# Minibinder design against a winged helix-turn-helix regulator

The target is a winged helix-turn-helix transcriptional regulator from Gammaproteobacteria.

Target sequence: MDPATVESALKRLHPAGVEWVSYTCKISGKTEAILLIGDDMASQLTESLPEVDDANGMKILAGLYSAELCECDVATLTRLPEEDVIRQLERFTVAGIVSHRKIHEMNYYRLSSETIRQRLSDVIDASE

Starting binder sequence: HMTKKEEVKMLFEQIEVLLQQLEAMHADMKKNGASLKQALKYVRLYRMAKRKLKRVRELQAEMQ

This is the structural model for those sequences.
């Protein structure tokens, strides 16, 4: 086996419209895989889940699906402006979609219930 | 301690296993659709294979 053969196989196997990043939590030291979705996938999912009426909001919720994250990490991983991330997280908190707790002077956000998590999982599965 | 040549051989063996898993998952997800959990695992394995390939290329460059 050579590198060119491997590269050709990986190019064929590239995950379309979805990217996952390894994130190591500064506080716990645990490494999590965080779901990043592209603009086209995010817009498609908002059509299937109207409570989240914004593609950027959908990117934020997808990131919180697999991990509890602070607002700064959400902004970094999603590549969204921190101001927009904070505004969306506040909106989701008021709506009961996410909740937060303070850890070492930082607000960490998570999806608020398994029911909401299951709805996101169902919507993402249905988008294929 | 492992030599660079031994490390390259080990990495290719690991990559081969990852590619077999990725091929099987890709075919299954293409045929039957994918859940979020399947996509998470797939991307993790994909990125692991890419990182190992990067390491192989670095080692081979050092052996030149």
């Amino acid at each position: 086996m050579d590198p060119a053969t491997v590269e050709s196989a990986l190019k064929r196997l590239h995950p379309a419209g979805v990217e996952w990043v390894s994130y190591t939590c500064k506080i716990s030291g645990k490494t999590e895989a965080i779901l990043l979705i592209g603009d086209d996938m995010a817009s498609q999912l908002t059509e299937s889940l109207p409570e989240v009426d914004d593609a950027n909001g959908m990117k934020i919720l997808a990131g919180l699906y697999s991990a509890e994250l602070c607002e700064c990490d959400v902004a970094t991983l999603t590549r969204l402006p921190e101001e927009d991330v904070i505004r969306q997280l506040e909106r989701f908190t008021v709506a009961g979609i996410v909740s937060h707790r303070k850890i070492h002077e930082m607000n960490y956000y998570r999806l608020s219930s398994e029911t909401i998590r299951q709805r996101l999982s169902d919507v993402i599965d249905a988008s294929e | 301690h492992m030599t660079k040549k031994e490390e390259v051989k080990m990495l290719f063996e690991q990559i081969e296993v990852l590619l077999q898993q990725l091929e099987a998952m890709h075919a299954d997800m293409k045929k039957n659709g994918a859940s979020l959990k399947q996509a998470l695992k797939y991307v993790r394995l994909y990125r692991m294979a890419k990182r190992k390939l990067k390491r192989v290329r670095e080692l081979q460059a050092e052996m030149q």

All structures and binding outcomes here are computed predictions, not measurements.

Round 1. V43A+R47F edits the second helix of the starting binder, which has no reliable pose on the target and so no contacts to assign. The pair is predicted to stabilize the complex and gives the new working design. Binder A43 rests against target P15 and V18, and binder F47 against target V18, E19 and W20. A small side chain may let the helix approach while the ring covers a largely nonpolar patch, but this round cannot separate the two effects.

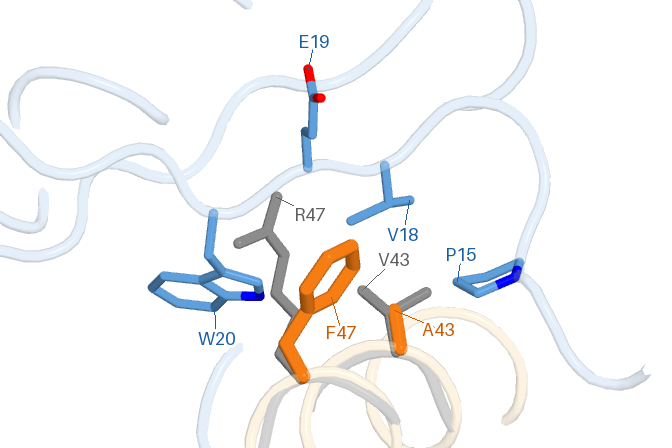
V43A+R47F near target P15, V18, E19 and W20, with the old binder laid onto the new pose, old side chains in gray, new ones in orange and target residues in blue. Throughout, dashed lines are the polar contacts of just the one model drawn; the text follows the consensus of the predictions, so the two can differ.

Round 2. K41H replaces a second-helix lysine that makes no lasting contact with the target. Predicted stability is essentially unchanged, and the working design keeps K41. Histidine finds no steady partner either, which probably explains why the swap matters so little.

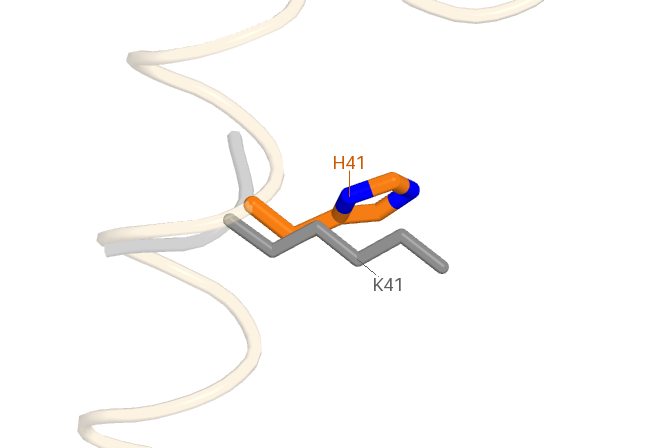
K41H, with no target residue close enough to draw.

Round 3. A43V restores valine where the binder's alanine touches target P15 and V18. The reversal is predicted to destabilize the complex, so A43 stays. Even with F47 present, the binder loses its defined pose. This isolates a contribution from alanine and suggests that the site has too little room for a branched side chain.

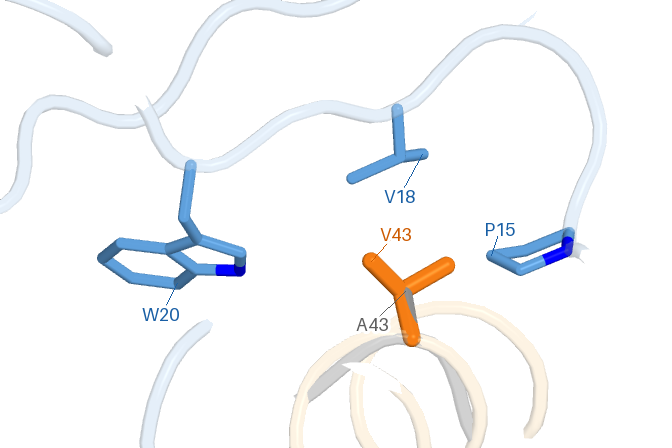
A43V laid onto the earlier design's pose, with target P15, V18 and W20.

Round 4. E23Y+K37I edits both binder helices. E23, on the first, forms a salt bridge with target R12 and touches target L13, while K37, on the second, lies against target V123. Together the edits are predicted to destabilize the complex, and neither is kept. The variant cannot be placed reliably. Losing the salt bridge is a plausible cause, although either edit could be responsible.

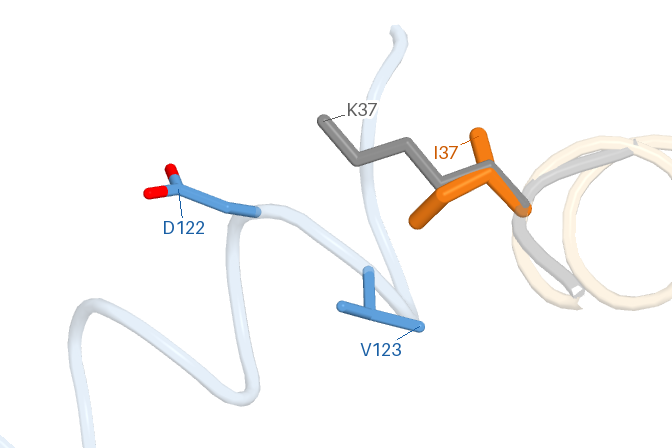
K37I laid onto the earlier design's pose, with target D122 and V123.

Round 5. L36V shortens a second-helix side chain that contacts target M41, Q44, L45 and V123. It is predicted to stabilize the complex greatly and joins the working design. Valine keeps the helical target residues M41, Q44 and L45 but leaves V123. Farther along, binder F47 trades target E19 for V21 and A33, and binder A43 loses target P15. The smaller residue may let the helix settle so that its phenylalanine sits better against the target's strands.

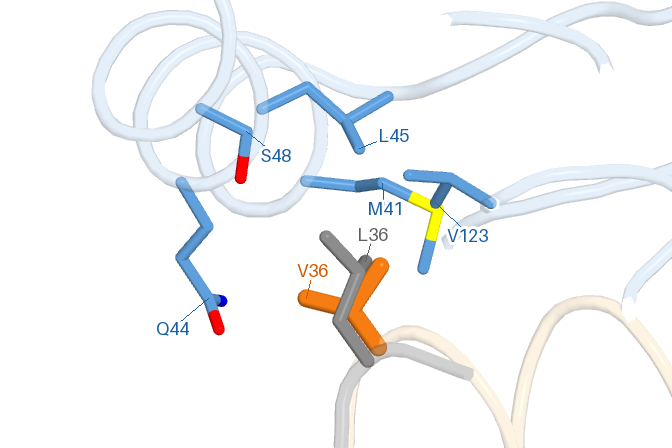
L36V with target M41, Q44, L45, S48 and V123.

Round 6. L19N puts an amide on the binder's first helix, where leucine meets target A9 and L10. The edit is predicted to destabilize the complex severely and is dropped. No dependable pose remains. Asparagine is probably a poor match for these nonpolar helix residues, since burying its amide costs hydrogen bonds to water.

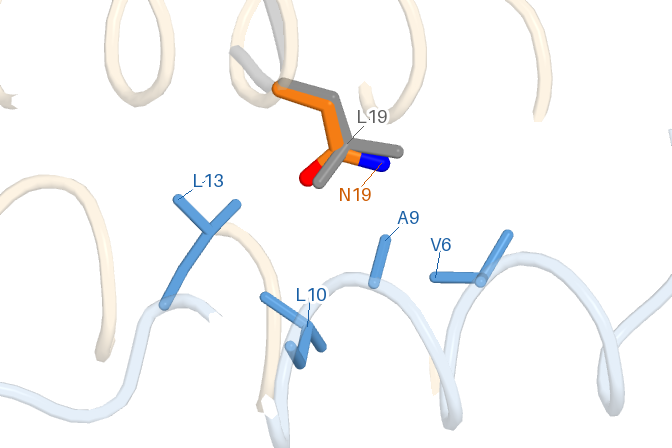
L19N laid onto the earlier design's pose, with target V6, A9, L10 and L13.

Round 7. I15Y+E16V changes neighbours on the first helix, where I15 touches target V6 and E16 touches target M1. Strong destabilization is predicted, so the working design stands. The binder no longer adopts a clear position. Tyrosine may crowd target V6, and valine is less favorable in a helix than glutamate, but their shares of the loss are unknown.

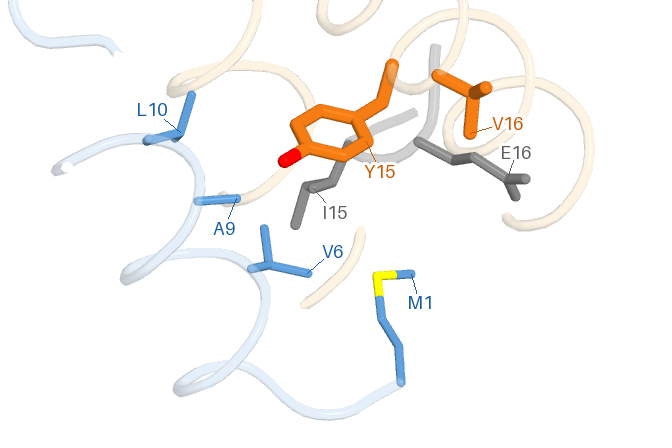
I15Y+E16V with target M1, V6, A9 and L10.

Round 8. R44V replaces a second-helix arginine that lies against target W20 and forms a salt bridge with target D125. This is predicted to destabilize the complex sharply, and R44 is retained. The variant has no trustworthy pose. Arginine likely suits this spot because it can both cover the tryptophan ring and bring a positive charge to the aspartate.

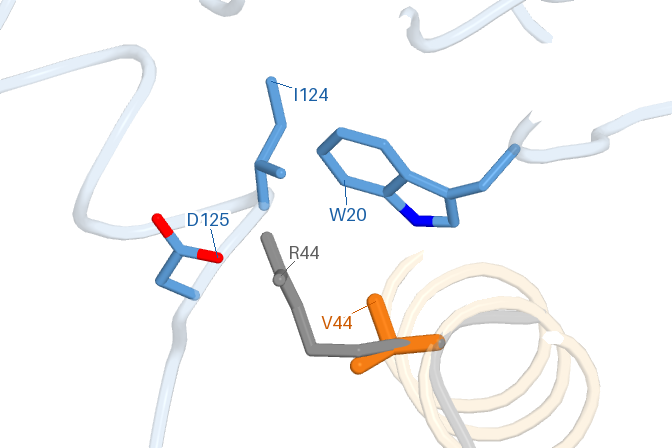
R44V laid onto the earlier design's pose, with target W20, I124 and D125.

Round 9. L19F+E23W places aromatic rings on the first helix. Beforehand, binder L19 contacts target A9 and L10, and binder E23 pairs with target R12 and touches L13. The combination is predicted to destabilize the complex and is set aside. Binder F19 reaches target V6, A9, L10 and L13, while binder W23 lies on target R12 and L13. Binder L22 also gains target L13, and binder A43 regains target P15. The wider contact may fail to repay the lost salt bridge, though neither edit is tested alone.

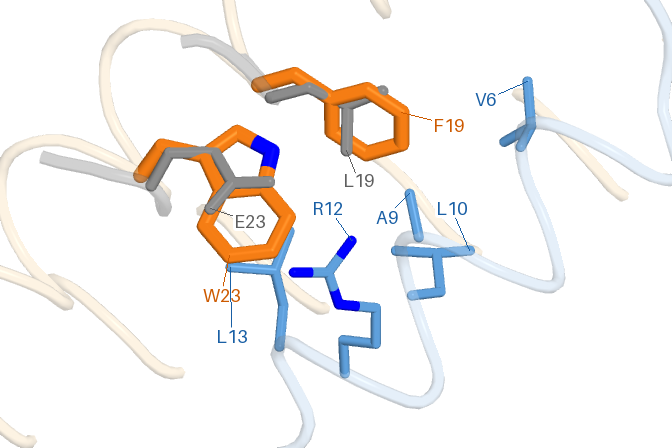
L19F+E23W with target V6, A9, L10, R12 and L13.

Round 10. R44I+R57W exchanges two second-helix arginines. R44 touches target W20 and pairs with target D125, while R57 touches target P3 and pairs with target E7. The edits are predicted to destabilize the complex heavily, and both arginines stay. No reliable pose emerges. Removing the salt bridges is a likely cause, but the separate cost of R57W cannot be read from this pair.

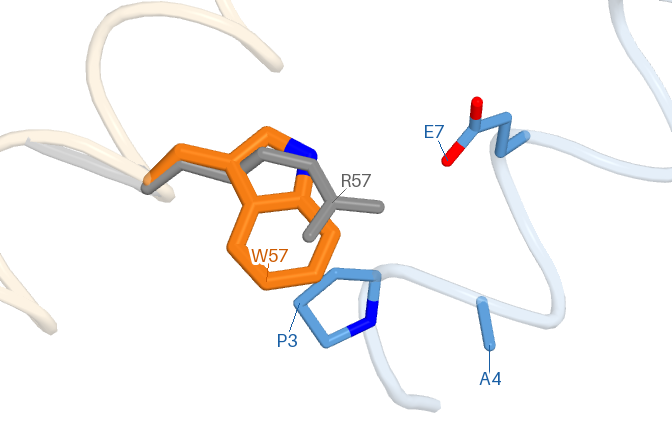
R57W laid onto the earlier design's pose, with target P3, A4 and E7.

Round 11. A43S adds a hydroxyl to the binder alanine that sits against target V18. A large destabilization is predicted, and the edit is discarded. Serine touches target P15 and V18 and hydrogen-bonds to target W20, while binder F47 loses target V21. Taken with the valine result, this suggests that even a little extra bulk here disturbs the helix's seating, despite a new hydrogen bond.

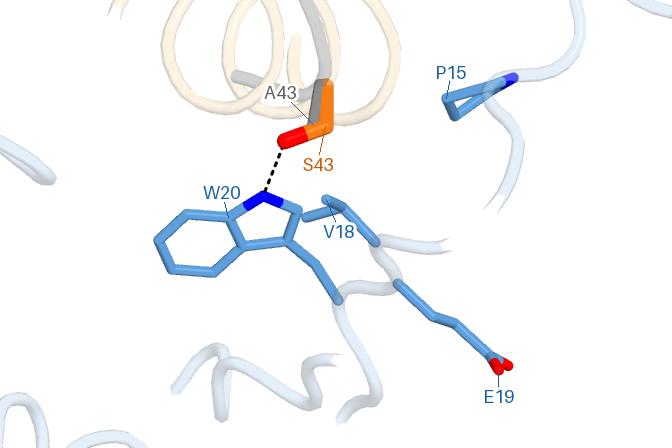
A43S with target P15, V18, E19 and W20.

Round 12. F12Y+E16L alters the first helix beside the target's N-terminus, where binder F12 covers target M1, D2, P3 and V6 and binder E16 touches target M1. The pair is predicted to destabilize the complex greatly and is not carried forward. Y12 keeps only target P3 and V6, and L16 still meets target M1. Binder R44 gains hydrogen bonds to the target backbone at I124 and A126, but binder F47 loses target V21 and binder R57 loses target P3. Either edit may shift the binder away from its better nonpolar fit.

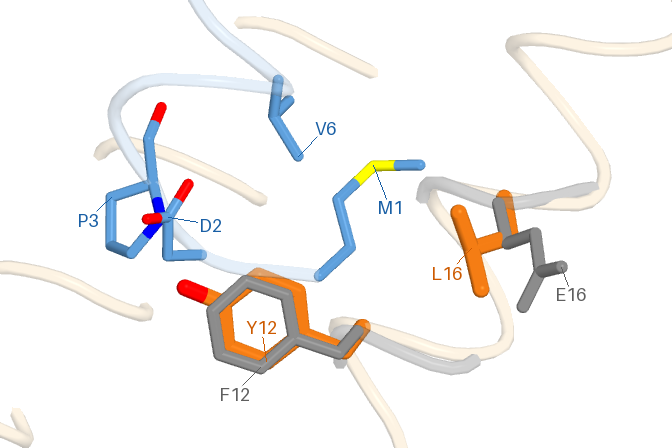
F12Y+E16L with target M1, D2, P3 and V6.

Round 13. K37M substitutes a neutral side chain for a second-helix lysine that now rests on target A126. Methionine is predicted to destabilize the complex strongly, so lysine remains. The new side chain only grazes target V123. Binder A43 gains target P15, but binder L40 and F47 lose target L35 and V21, respectively. Lysine's charge may suit the target's acidic C-terminal stretch, which would also fit round 4, although no salt bridge is seen.

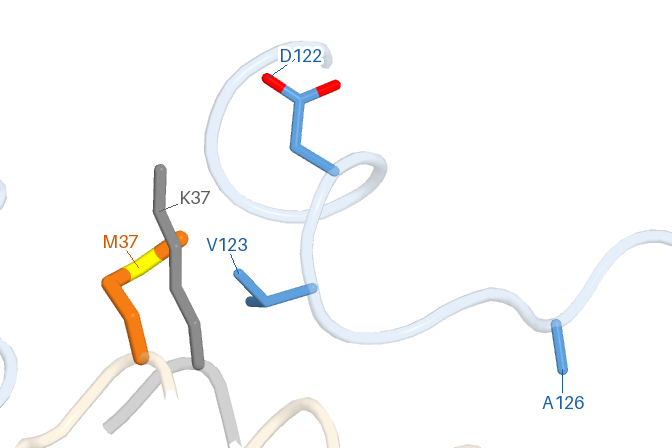
K37M with target D122, V123 and A126.

Round 14. I15V shortens by one carbon the first-helix residue that contacts target V6. The predicted effect is a large destabilization, and the working design keeps I15. Valine hardly reaches target V6, and binder L40 and F47 again lose target L35 and V21. Binder E16 exchanges its packing on target M1 for a hydrogen bond to that residue's backbone, while binder L19 gains target M1 and binder K37 gains target V123. Isoleucine may act as a spacer whose length sets the fit of both helices.

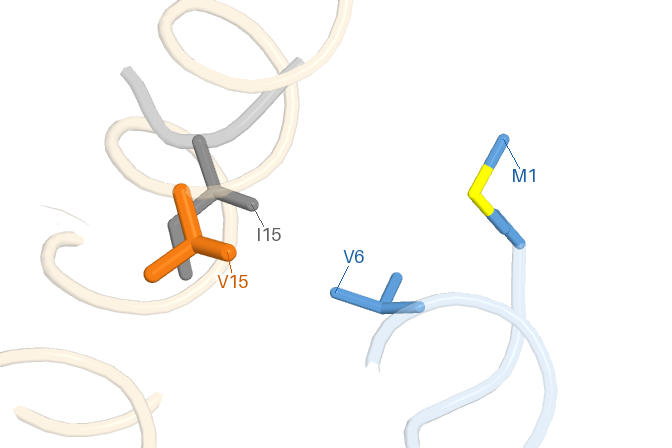
I15V with target M1 and V6.

Round 15. R44M puts a long, flexible, neutral side chain in place of the binder arginine that contacts target W20 and D125. It is predicted to destabilize the complex severely and is rejected. The binder has no settled pose. Since methionine has no branch and still fares poorly, the missing charge is the simplest explanation shared with valine and isoleucine.

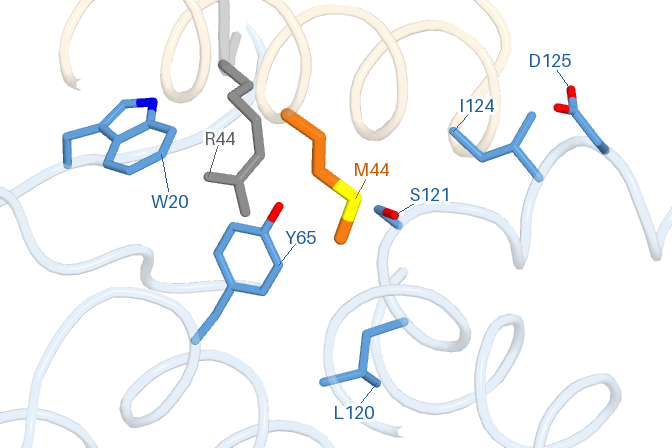
R44M with target W20, Y65, L120, S121, I124 and D125.

Round 16. Y46H changes a second-helix tyrosine that hydrogen-bonds to the backbone of target L10 and lies against target L10, L13, H14 and P15. Histidine is predicted to stabilize the complex and enters the working design. It preserves all of those contacts, and binder A43 regains target P15. The smaller ring may allow a closer approach, though such similar contacts do not fully explain the gain.

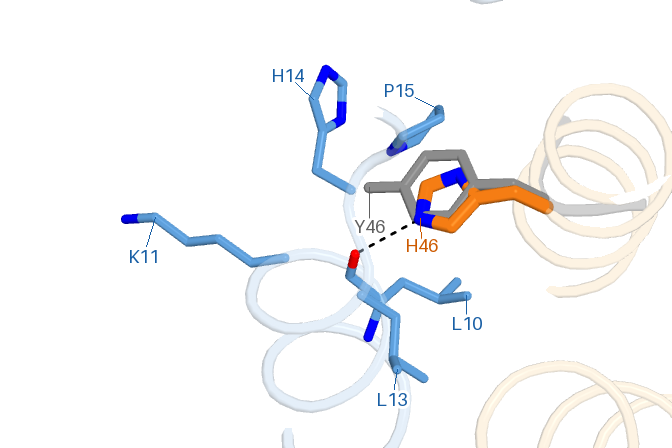
Y46H with target L10, K11, L13, H14 and P15.

The best design overall carries L36V+V43A+Y46H+R47F. These edits are predicted to stabilize the complex greatly relative to the start, and the interface is modelled with confidence.

Final binder sequence: HMTKKEEVKMLFEQIEVLLQQLEAMHADMKKNGASVKQALKYARLHFMAKRKLKRVRELQAEMQ

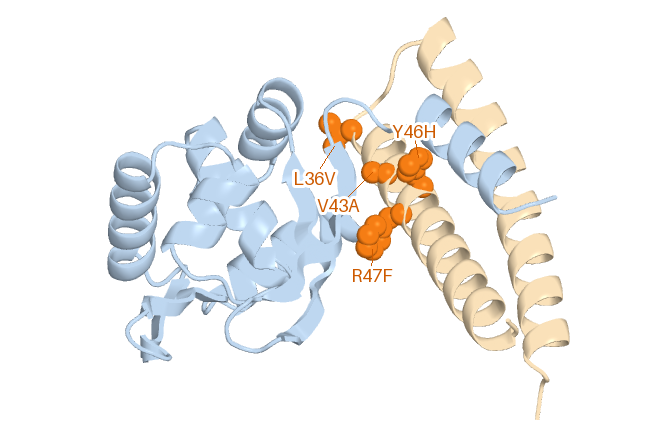
The whole final complex, with the target in pale blue, the binder in pale orange and side chains that differ from the start as orange spheres.

The predictions favor a binder that lays two helices across the target's N-terminal helix and nearby strands. On the binder's first helix, F12, I15 and L19 provide closely fitted nonpolar side chains for the target surface around M1, V6, A9 and L10. On the second, the favored residues are compact: valine at 36 against target M41 and Q44, alanine at 43 against target P15 and V18, and histidine at 46 bonding to the backbone of target L10. Binder F47 supplies an aromatic ring for target W20, V21 and A33, and binder L40 covers target L35 and V123, although neither is tested alone.

Around this core, the predictions favor complementary charges. The evidence is clearest for binder R44 with target D125, and lysine is also preferred at binder position 37. Binder E23 and R57 pair with target R12 and E7, respectively, but are edited only in combinations. The changes to avoid for predicted stability are neutralizing these charges, enlarging binder position 43, shortening position 15 and making position 19 polar. Extra rings or hydrogen bonds are not expected to help when they displace existing packing or salt bridges.